# Antibody mutations against a DUF904 domain-containing protein

The target is a DUF904 domain-containing protein from Campylobacterales: MSETMINNQEKIAKINKKIEELLVQYRLKHDELELSTEEWDIGEIQEDLSNYTKEINKLKREIHNLKSVA

Starting antibody Fv, numbered sequentially along each chain: VH: QVQLQESGPGLVKPSETLSLTCTVSGFPISIPDWHWVRQAPGKGLEWLGVIAVFDGTQYNTPFTSRLTISVDTSKNQFSLKLSSVTAADTAVYYCARGLDLLIEHWGQGTLVTVSS VL: EIVLTQSPDFQSVTPKEKVTITCRASQSVSDRLHWYQQKPDQSPKLLIKHASTLVSGIPSRFSGSGSGTDFTLTINSLEAEDAATYYCQQSYSLPATFGQGTKLEIK

The two are predicted to dock like this:
């Protein structure tokens, strides 16, 4: 296994840990949405959820790119 | 709050592809999780698949070769395509929303009949 | 795949009586067991999540209990509007699965 492949596996593990942390935050914010009744609170919560989703998707794309490097 | 509405042809011929769309209102499609569930007439509920923030797109095992679930962000819609249908695929199809396989919000359901 | 078996399949009940419906899982699902009500020609409606948590807006006559493999939905003082089919559903592992349903009718 090349040095580059080992480095990429370590990077992927670190990114996966970051994704897990974001998912915990996503779940907490999602639960907050289920309790909210005010229109402005709902809008802020939805924006936060959208931002978590975007960051998770960005990190997943990073993992894909690291796996496709030969 | 979130509202889901299924649409598509109510009649599909055997061997063809069943194609349904779920239009989501009051909530952005970019915030998953989005499910498809079906119910054959007089029968129980059968989970088909999900687009999930955690696991990505996942399909129930019997459907992995025939089922595609996809998103159209510009229309705030997600869709189901089920290929090679038979009479056994006749059912009410529901789109739904819920995190961690907990389904909290259901569409109205649409009957799809597979018949010659 | 986790199989959920409900009992009974069908029950005819007098108003104001207590109703108990059970759901048994083929393996432990922890507290990841949920209950739905489905009236004729309607979509399912979530009643109880995570075994015992009553969903906002659901009448307090509904309650849930259990963990692991044995779960119970209780309707305290049944009302006419509770005539429906009830399903349990597990979210512990993929694929999500449902029980076969319990149909309640009013005498």
């Amino acid at each position: 296994m090349s040095e580059t492949m080992i480095n990429n596996q370590e990077k992927i593990a670190k990114i996966n840990k970051k994704i897990e942390e974001l998912l915990v935050q996503y779940r907490l914010k999602h639960d907050e949405l289920e309790l909210s009744t005010e229109e402005w609170d709902i809008g802020e919560i939805q924006e936060d959820l959208s931002n978590y989703t975007k960051e998770i998707n960005k990190l997943k794309r990073e993992i894909h790119n690291l796996k496709s490097v030969a | 709050q979130v509202q889901l509405q299924e649409s598509g042809p109510g009649l599909v011929k055997p061997s063809e592809t069943l194609s349904l769309t779920c239009t989501v209102s009051g909530f952005p499609i970019s915030i998953p999780d989005w499910h498809w569930v079906r119910q054959a007439p007089g029968k129980g509920l059968e989970w088909l698949g999900v687009i999930a923030v955690f696991d990505g797109t996942q399909y129930n095992t019997p459907f992995t070769s025939r089922l595609t679930i996809s998103v159209d962000t510009s229309k705030n819609q997600f869709s189901l395509k089920l290929s090679s249908v038979t009479a056994a695929d006749t059912a009410v199809y529901y789109c739904a929303r819920g995190l961690d396989l907990l389904i909290e919000h259901w569409g109205q359901g649409t009957l799809v009949t597979v018949s010659s | 795949e986790i199989v959920l078996t409900q009992s009974p399949d069908f029950q005819s009940v007098t108003p104001k009586e207590k109703v108990t419906i059970t759901c048994r899982a083929s393996q432990s699902v922890s507290d990841r067991l949920h209950w739905y009500q489905q009236k004729p020609d309607q979509s399912p409606k979530l009643l109880i999540k995570h075994a015992s948590t009553l969903v906002s807006g659901i009448p307090s006559r509904f309650s849930g209990s259990g963990s692991g493999t044995d779960f119970t939905l209780t309707i305290n003082s049944l009302e006419a509007e509770d005539a429906a089919t009830y399903y349990c559903q597990q979210s512990y592992s993929l694929p999500a699965t449902f029980g076969q349903g319990t149909k309640l009718e009013i005498k």

Nothing here comes from an assay, as all structures and effects on binding are model predictions.

## Variant 1

What does heavy-chain p.Ala52Val/p.Asp100Glu do?

It ranks worse than the starting design, which remains the baseline. Originally, heavy-chain Asp100 forms a salt bridge with target Arg27, while heavy-chain Ala52 has no lasting contact. The variant cannot be placed reliably on the target, so contacts cannot explain the drop.

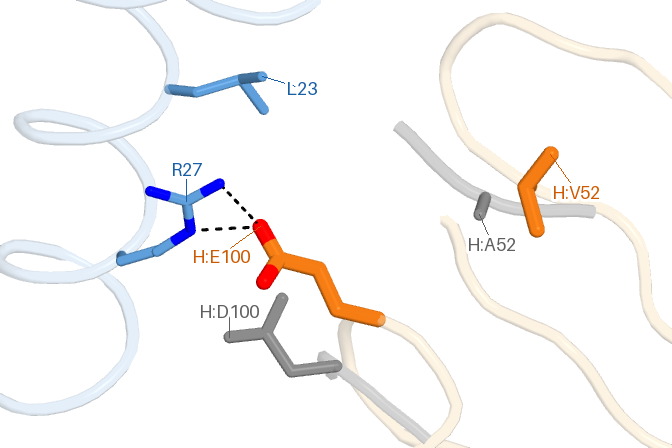
Heavy-chain p.Ala52Val/p.Asp100Glu with target Leu23 and Arg27, showing old side chains in gray, new ones in orange and target residues in blue. These views use one predicted model apiece and draw its polar contacts as dashes; a bond that most other predictions lack is treated as absent in the text.

## Variant 2

How does heavy-chain p.Ala52Ser/p.Asp100Glu compare?

Predicted affinity rises, and both mutations enter the baseline. Heavy-chain Glu100 keeps the bridge to target Arg27, and heavy-chain Val53 and Phe54 gain packing against target Ile56 and Arg27, respectively. Heavy-chain Glu104 replaces Arg97 in hydrogen bonding to target His30.

Only position 52 differs from variant 1, so serine is favored over valine there. It makes no lasting target contact, which suggests an effect on loop shape.

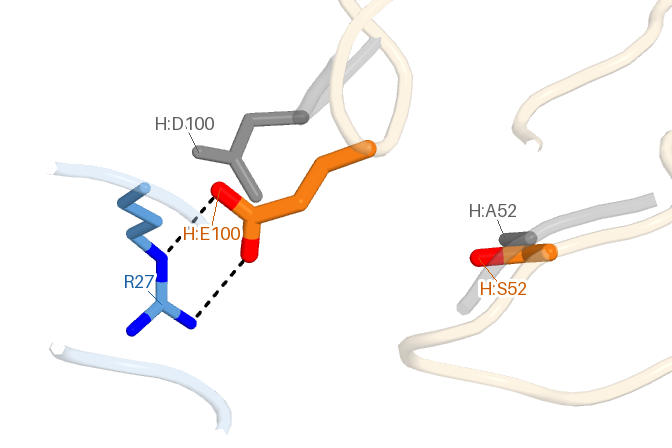
Heavy-chain p.Ala52Ser/p.Asp100Glu with target Arg27.

## Variant 3

What follows from heavy-chain p.Pro28Lys/p.Pro32Leu/p.Val53Pro?

The modelled interaction gets much stronger, and this becomes the baseline. Where heavy-chain Pro28 only grazed target Gln46, lysine makes a backbone hydrogen bond to it and a salt bridge to target Glu47. Heavy-chain Leu32 rests against target Leu33 in place of proline's contacts with Tyr26 and Thr53, while heavy-chain Ile31 takes over the backbone bond to Tyr26.

Heavy-chain Pro53 trades valine's broad packing and backbone bond to target Lys60 for a backbone bond to target Asn57. The new charge pair and rearranged loop contacts may all help, but no mutation can be credited alone.

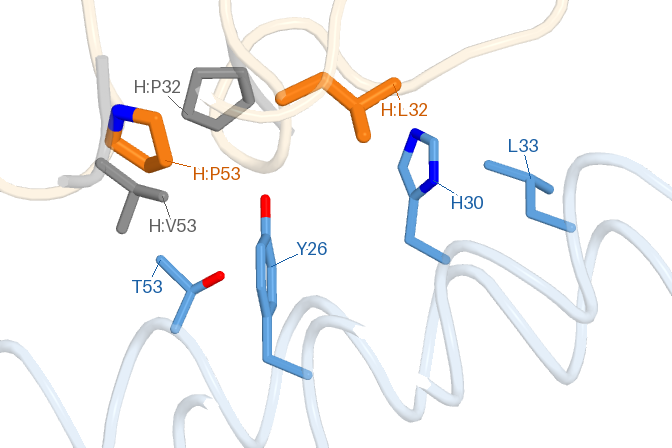
Heavy-chain p.Pro32Leu/p.Val53Pro with target Tyr26, His30, Leu33 and Thr53, the old binder overlaid on the new pose.

## Variant 4

How does heavy-chain p.Phe54Gln/p.Arg97Lys fare?

It ranks far worse, so the baseline stands. Heavy-chain Phe54 lies against target Leu23, Tyr26, Thr53, Ile56 and Lys60, whereas glutamine offers only hydrogen bonds to Thr53 and Lys60. Heavy-chain Lys97, though still positive, loses arginine's salt bridge to target Glu34. Either the lost nonpolar packing or the broken charge pair could be responsible.

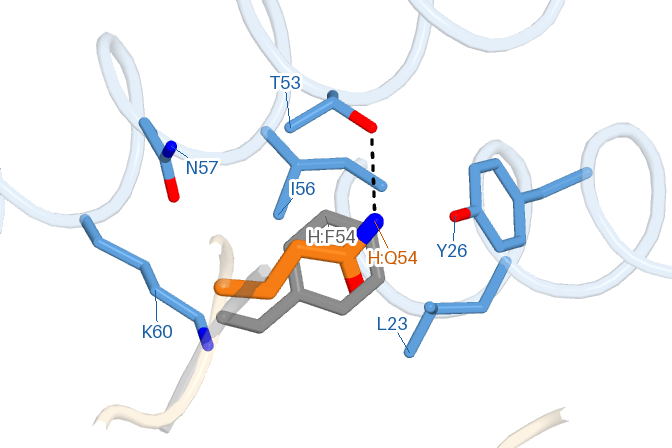
Heavy-chain p.Phe54Gln with target Leu23, Tyr26, Thr53, Ile56, Asn57 and Lys60.

## Variant 5

What happens with heavy-chain p.Asp55Glu/p.Glu104Gln?

Predicted affinity is about unchanged, and the baseline is kept. Heavy-chain Glu55 preserves the salt bridge to target Lys60. Heavy-chain Gln104 still hydrogen bonds to target His30 and lies against Glu34. Removing a negative charge beside that target glutamate brings no evident gain in this pairing.

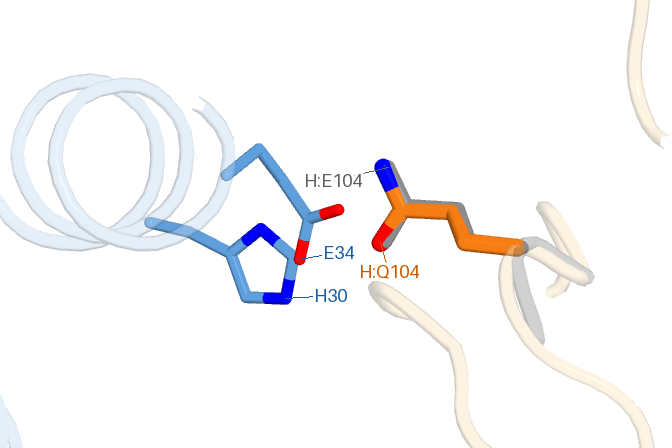
Heavy-chain p.Glu104Gln with target His30 and Glu34.

## Variant 6

What is the effect of heavy-chain p.Ile31Gly/p.Leu99Gln/p.Glu100Tyr?

The set is expected to reduce affinity greatly and is dropped. Lacking a side chain, heavy-chain Gly31 keeps its backbone bond but loses packing with target Gln46, Leu49 and Ser50. Of leucine's contacts with target Tyr26, Arg27 and His30, heavy-chain Gln99 retains only the last. Uncharged heavy-chain Tyr100 gives up the bridge to Arg27. Each loss plausibly contributes.

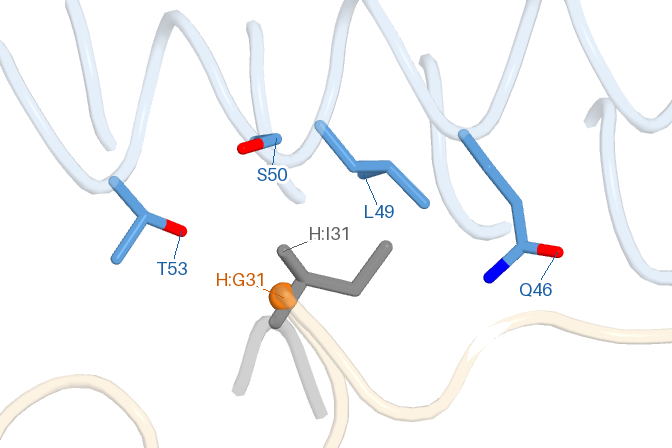
Heavy-chain p.Ile31Gly with target Gln46, Leu49, Ser50 and Thr53.

## Variant 7

Where does heavy-chain p.Gly26Leu/p.Arg97Asn lead?

The modelled interaction gets weaker, and the baseline stays. Heavy-chain Leu26 keeps glycine's backbone bond to target Gln46, but the short, neutral heavy-chain Asn97 hardly reaches target Glu34. Heavy-chain Asp55 also parts from target Lys60, so two missing salt bridges may explain the decline.

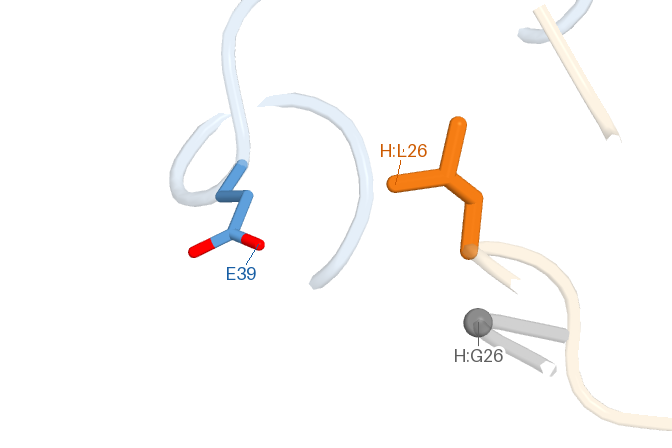
Heavy-chain p.Gly26Leu with target Glu39.

## Variant 8

What does heavy-chain p.Lys28Pro/p.Glu100Asp change?

Predicted affinity falls sharply, so neither reversion is kept. The antibody sits differently: heavy-chain residue 28 leaves target Gln46 and Glu47 for Tyr26 and Thr53, and heavy-chain residue 100 leaves target Arg27 for Asn16, Lys60 and Lys67. The baseline's lysine and glutamate may together help hold its orientation.

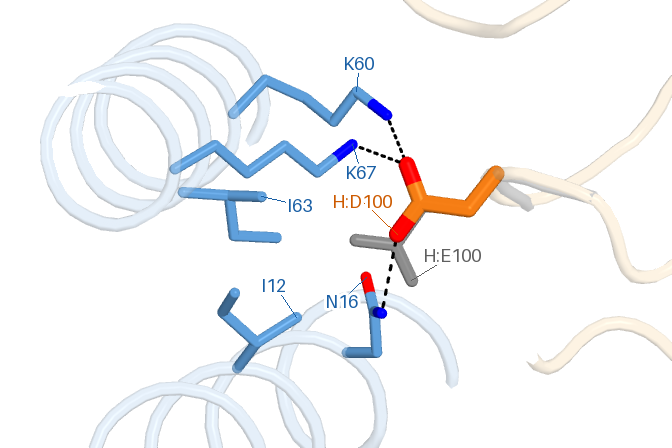
Heavy-chain p.Glu100Asp with target Ile12, Asn16, Lys60, Ile63 and Lys67, the old binder overlaid on the new pose.

## Variant 9

How does heavy-chain p.Gly26Lys/p.Asp33Glu/p.Leu99Val rank?

It ranks far worse and is set aside. Heavy-chain Lys26 maintains the backbone bond to target Gln46, while heavy-chain Glu33 loses aspartate's faint contact with target Tyr26. Heavy-chain Val99 reaches target His30 but no longer Tyr26 or Arg27, suggesting that valine is too short to span this patch.

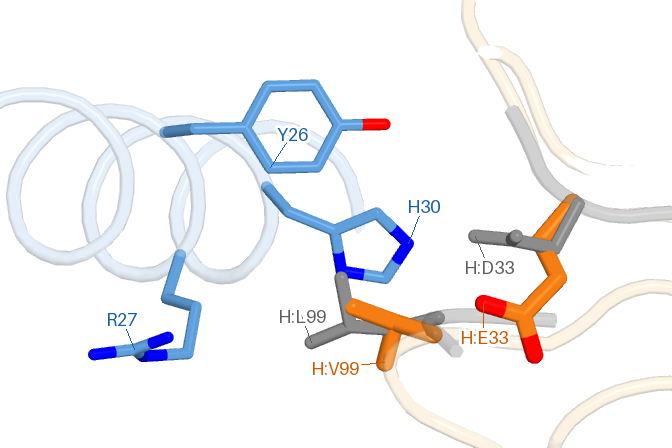
Heavy-chain p.Asp33Glu/p.Leu99Val with target Tyr26, Arg27 and His30.

## Variant 10

What comes of heavy-chain p.Lys28Asp/p.Phe54Trp/p.Leu99Val?

The modelled interaction gets much weaker, leaving the baseline in place. In an altered pose, heavy-chain Asp28 has no lasting contact, heavy-chain Trp54 lies on target Lys60, Arg61 and His64, and heavy-chain Val99 moves to target Asn16, Ile19 and Glu20. Charge reversal near target Glu47, a bulkier ring and a shorter aliphatic side chain could each unsettle the earlier fit.

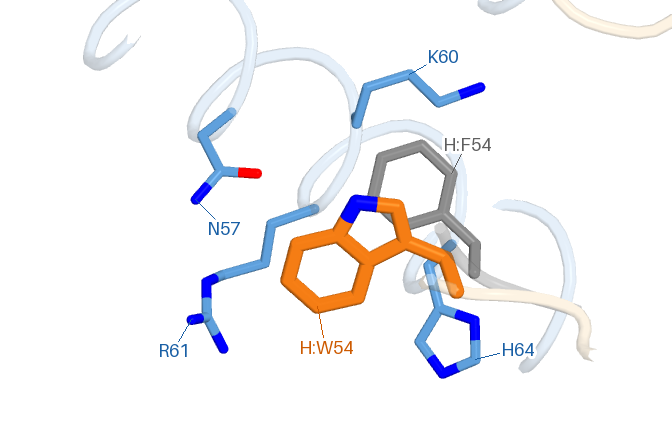
Heavy-chain p.Phe54Trp with target Asn57, Lys60, Arg61 and His64, the old binder overlaid on the new pose.

## Variant 11

What about heavy-chain p.Asp55Ala/p.Leu99Glu?

Predicted affinity falls steeply, and neither is adopted. Heavy-chain Ala55 cannot form the salt bridge to target Lys60. Heavy-chain Glu99 hydrogen bonds to target His30 but loses packing with Tyr26 and Arg27. Its negative charge also sits near target Asp31, which probably repels it.

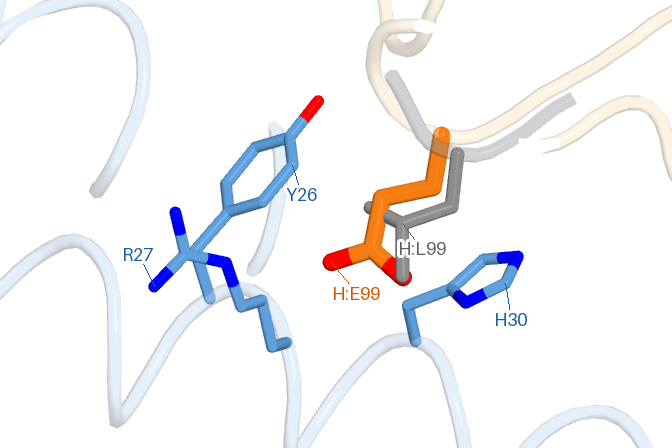
Heavy-chain p.Leu99Glu with target Tyr26, Arg27 and His30.

## Variant 12

How does the design respond to heavy-chain p.Asp33Ile/p.Glu104Asn?

It ranks far worse, and the baseline holds. Heavy-chain Ile33 loses the light touch on target Tyr26. Heavy-chain Asn104 stays against target Glu34 but loses the hydrogen bond to His30. Since glutamine keeps that bond in variant 5, side-chain length may matter more than charge.

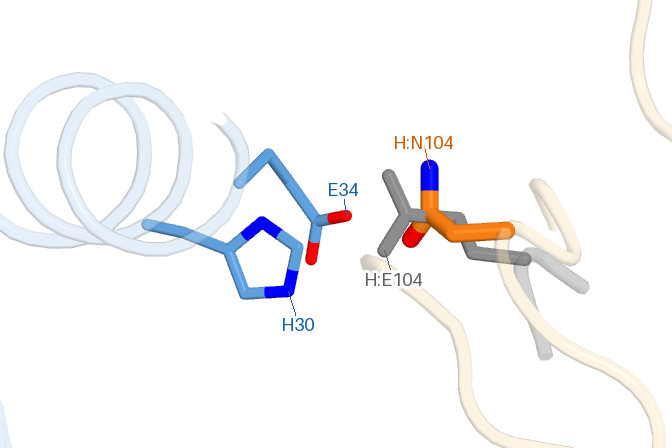
Heavy-chain p.Glu104Asn with target His30 and Glu34.

## Variant 13

What does heavy-chain p.Phe54His/p.Glu100Ser do alongside light-chain p.Ser56Tyr?

The combination is expected to reduce affinity greatly and is not kept. It replaces a well-packed heavy-chain phenyl ring, the acidic partner of target Arg27, and a light-chain serine that just brushes target Leu35. No dependable pose emerges, so the cause remains uncertain.

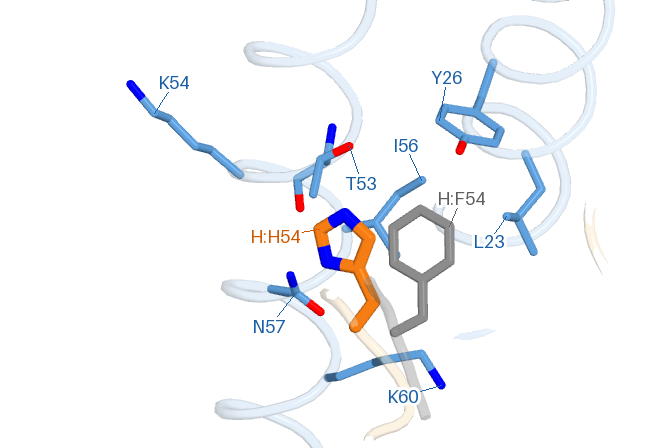
Heavy-chain p.Phe54His overlaid on the baseline pose, with target Leu23, Tyr26, Thr53, Lys54, Ile56, Asn57 and Lys60.

## Variant 14

What results from heavy-chain p.Phe27Gln/p.Leu99Tyr?

The modelled interaction gets far weaker, and the baseline remains. Heavy-chain Gln27 keeps phenylalanine's contact with target Leu33 but not Gln46, while heavy-chain Tyr99 touches the same residues as leucine. Heavy-chain Gly26, Leu32 and Phe54 lose their respective contacts with target Gln46, Leu33 and Lys60, hinting at a wider disturbance.

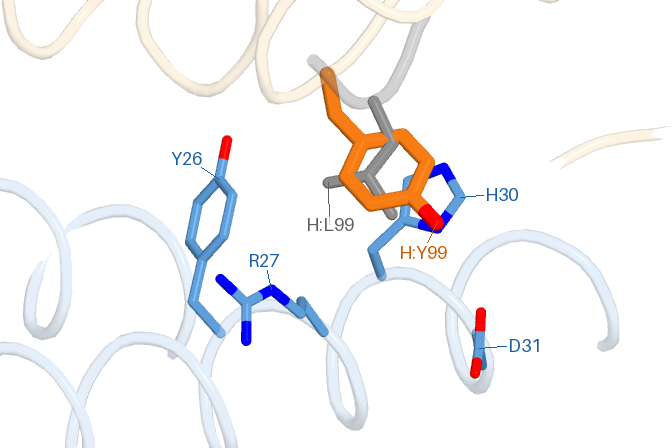
Heavy-chain p.Leu99Tyr with target Tyr26, Arg27, His30 and Asp31.

## Variant 15

How does heavy-chain p.Lys28Asn/p.Glu100Gln/p.Glu104Ser perform?

Predicted affinity falls by a large margin, so none carries forward. These neutral side chains give up, in order, the salt bridge to target Glu47, the bridge to target Arg27 and the hydrogen bond to target His30. Polarity alone seems insufficient without matching charge or reach.

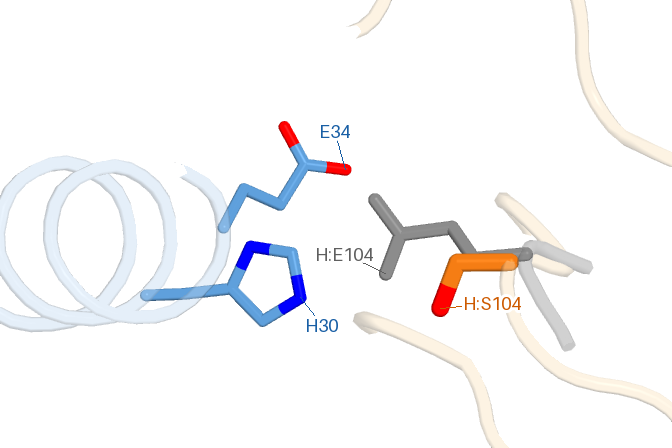
Heavy-chain p.Glu104Ser with target His30 and Glu34.

## Variant 16

What does heavy-chain p.Leu32Asn/p.Phe54Tyr bring?

It ranks far worse, and the baseline is retained. Both mutations add polar groups where the baseline meets nonpolar side chains, including target Leu33, Leu23 and Ile56. Burying those groups may be costly, but the variant's pose is too uncertain to tell.

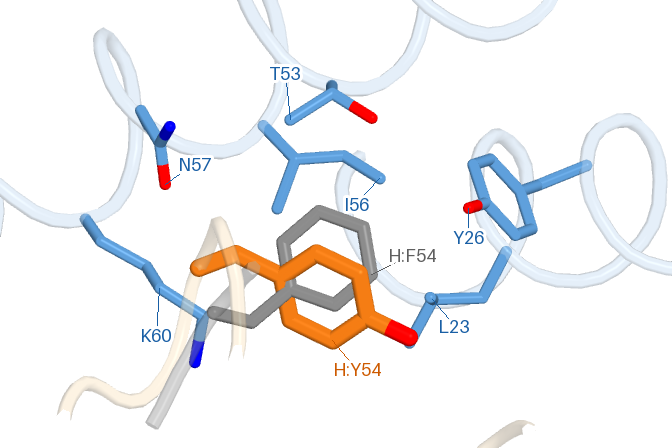
Heavy-chain p.Phe54Tyr with target Leu23, Tyr26, Thr53, Ile56, Asn57 and Lys60.

## The final design and what the predictions favor

Variant 3 is the best overall and ranks far better than the start, with a confidently predicted interface. It carries heavy-chain p.Pro28Lys/p.Pro32Leu/p.Ala52Ser/p.Val53Pro/p.Asp100Glu.

Final sequence: VH: QVQLQESGPGLVKPSETLSLTCTVSGFKISILDWHWVRQAPGKGLEWLGVISPFDGTQYNTPFTSRLTISVDTSKNQFSLKLSSVTAADTAVYYCARGLELLIEHWGQGTLVTVSS VL: EIVLTQSPDFQSVTPKEKVTITCRASQSVSDRLHWYQQKPDQSPKLLIKHASTLVSGIPSRFSGSGSGTDFTLTINSLEAEDAATYYCQQSYSLPATFGQGTKLEIK

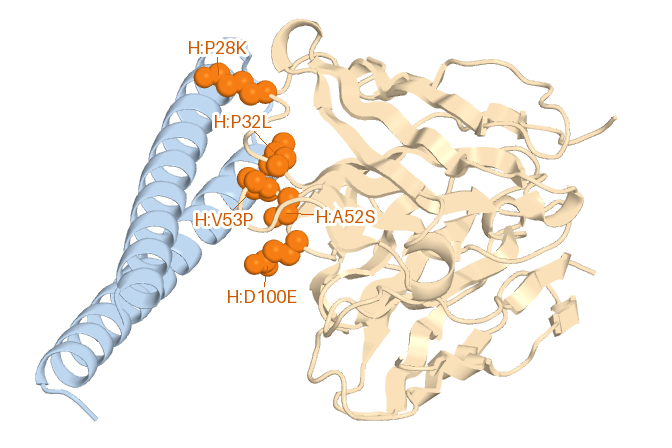
The whole final complex, with the target pale blue, the binder pale orange and side chains that differ from the start as orange spheres.

The predictions favor heavy-chain loops that combine nonpolar packing with matched charges along the target's helices, although grouped mutations leave individual contributions uncertain. For packing, they favor heavy-chain Phe54 against target Leu23, Tyr26 and Ile56, heavy-chain Leu99 across target Tyr26, Arg27 and His30, heavy-chain Ile31 on target Leu49, and heavy-chain Phe27 and Leu32 on target Leu33.

For charge, heavy-chain Lys28 and Arg97 meet target Glu47 and Glu34, while heavy-chain Glu100 and an acid at 55 meet target Arg27 and Lys60. Heavy-chain position 104 appears to need the reach of glutamate or glutamine to bond with target His30.

Within the heavy chain, the predictions argue against valine at 52, polar or bulkier replacements for Phe54 and Leu99, shortening at 99 or 104, and removing the salt-bridging charges.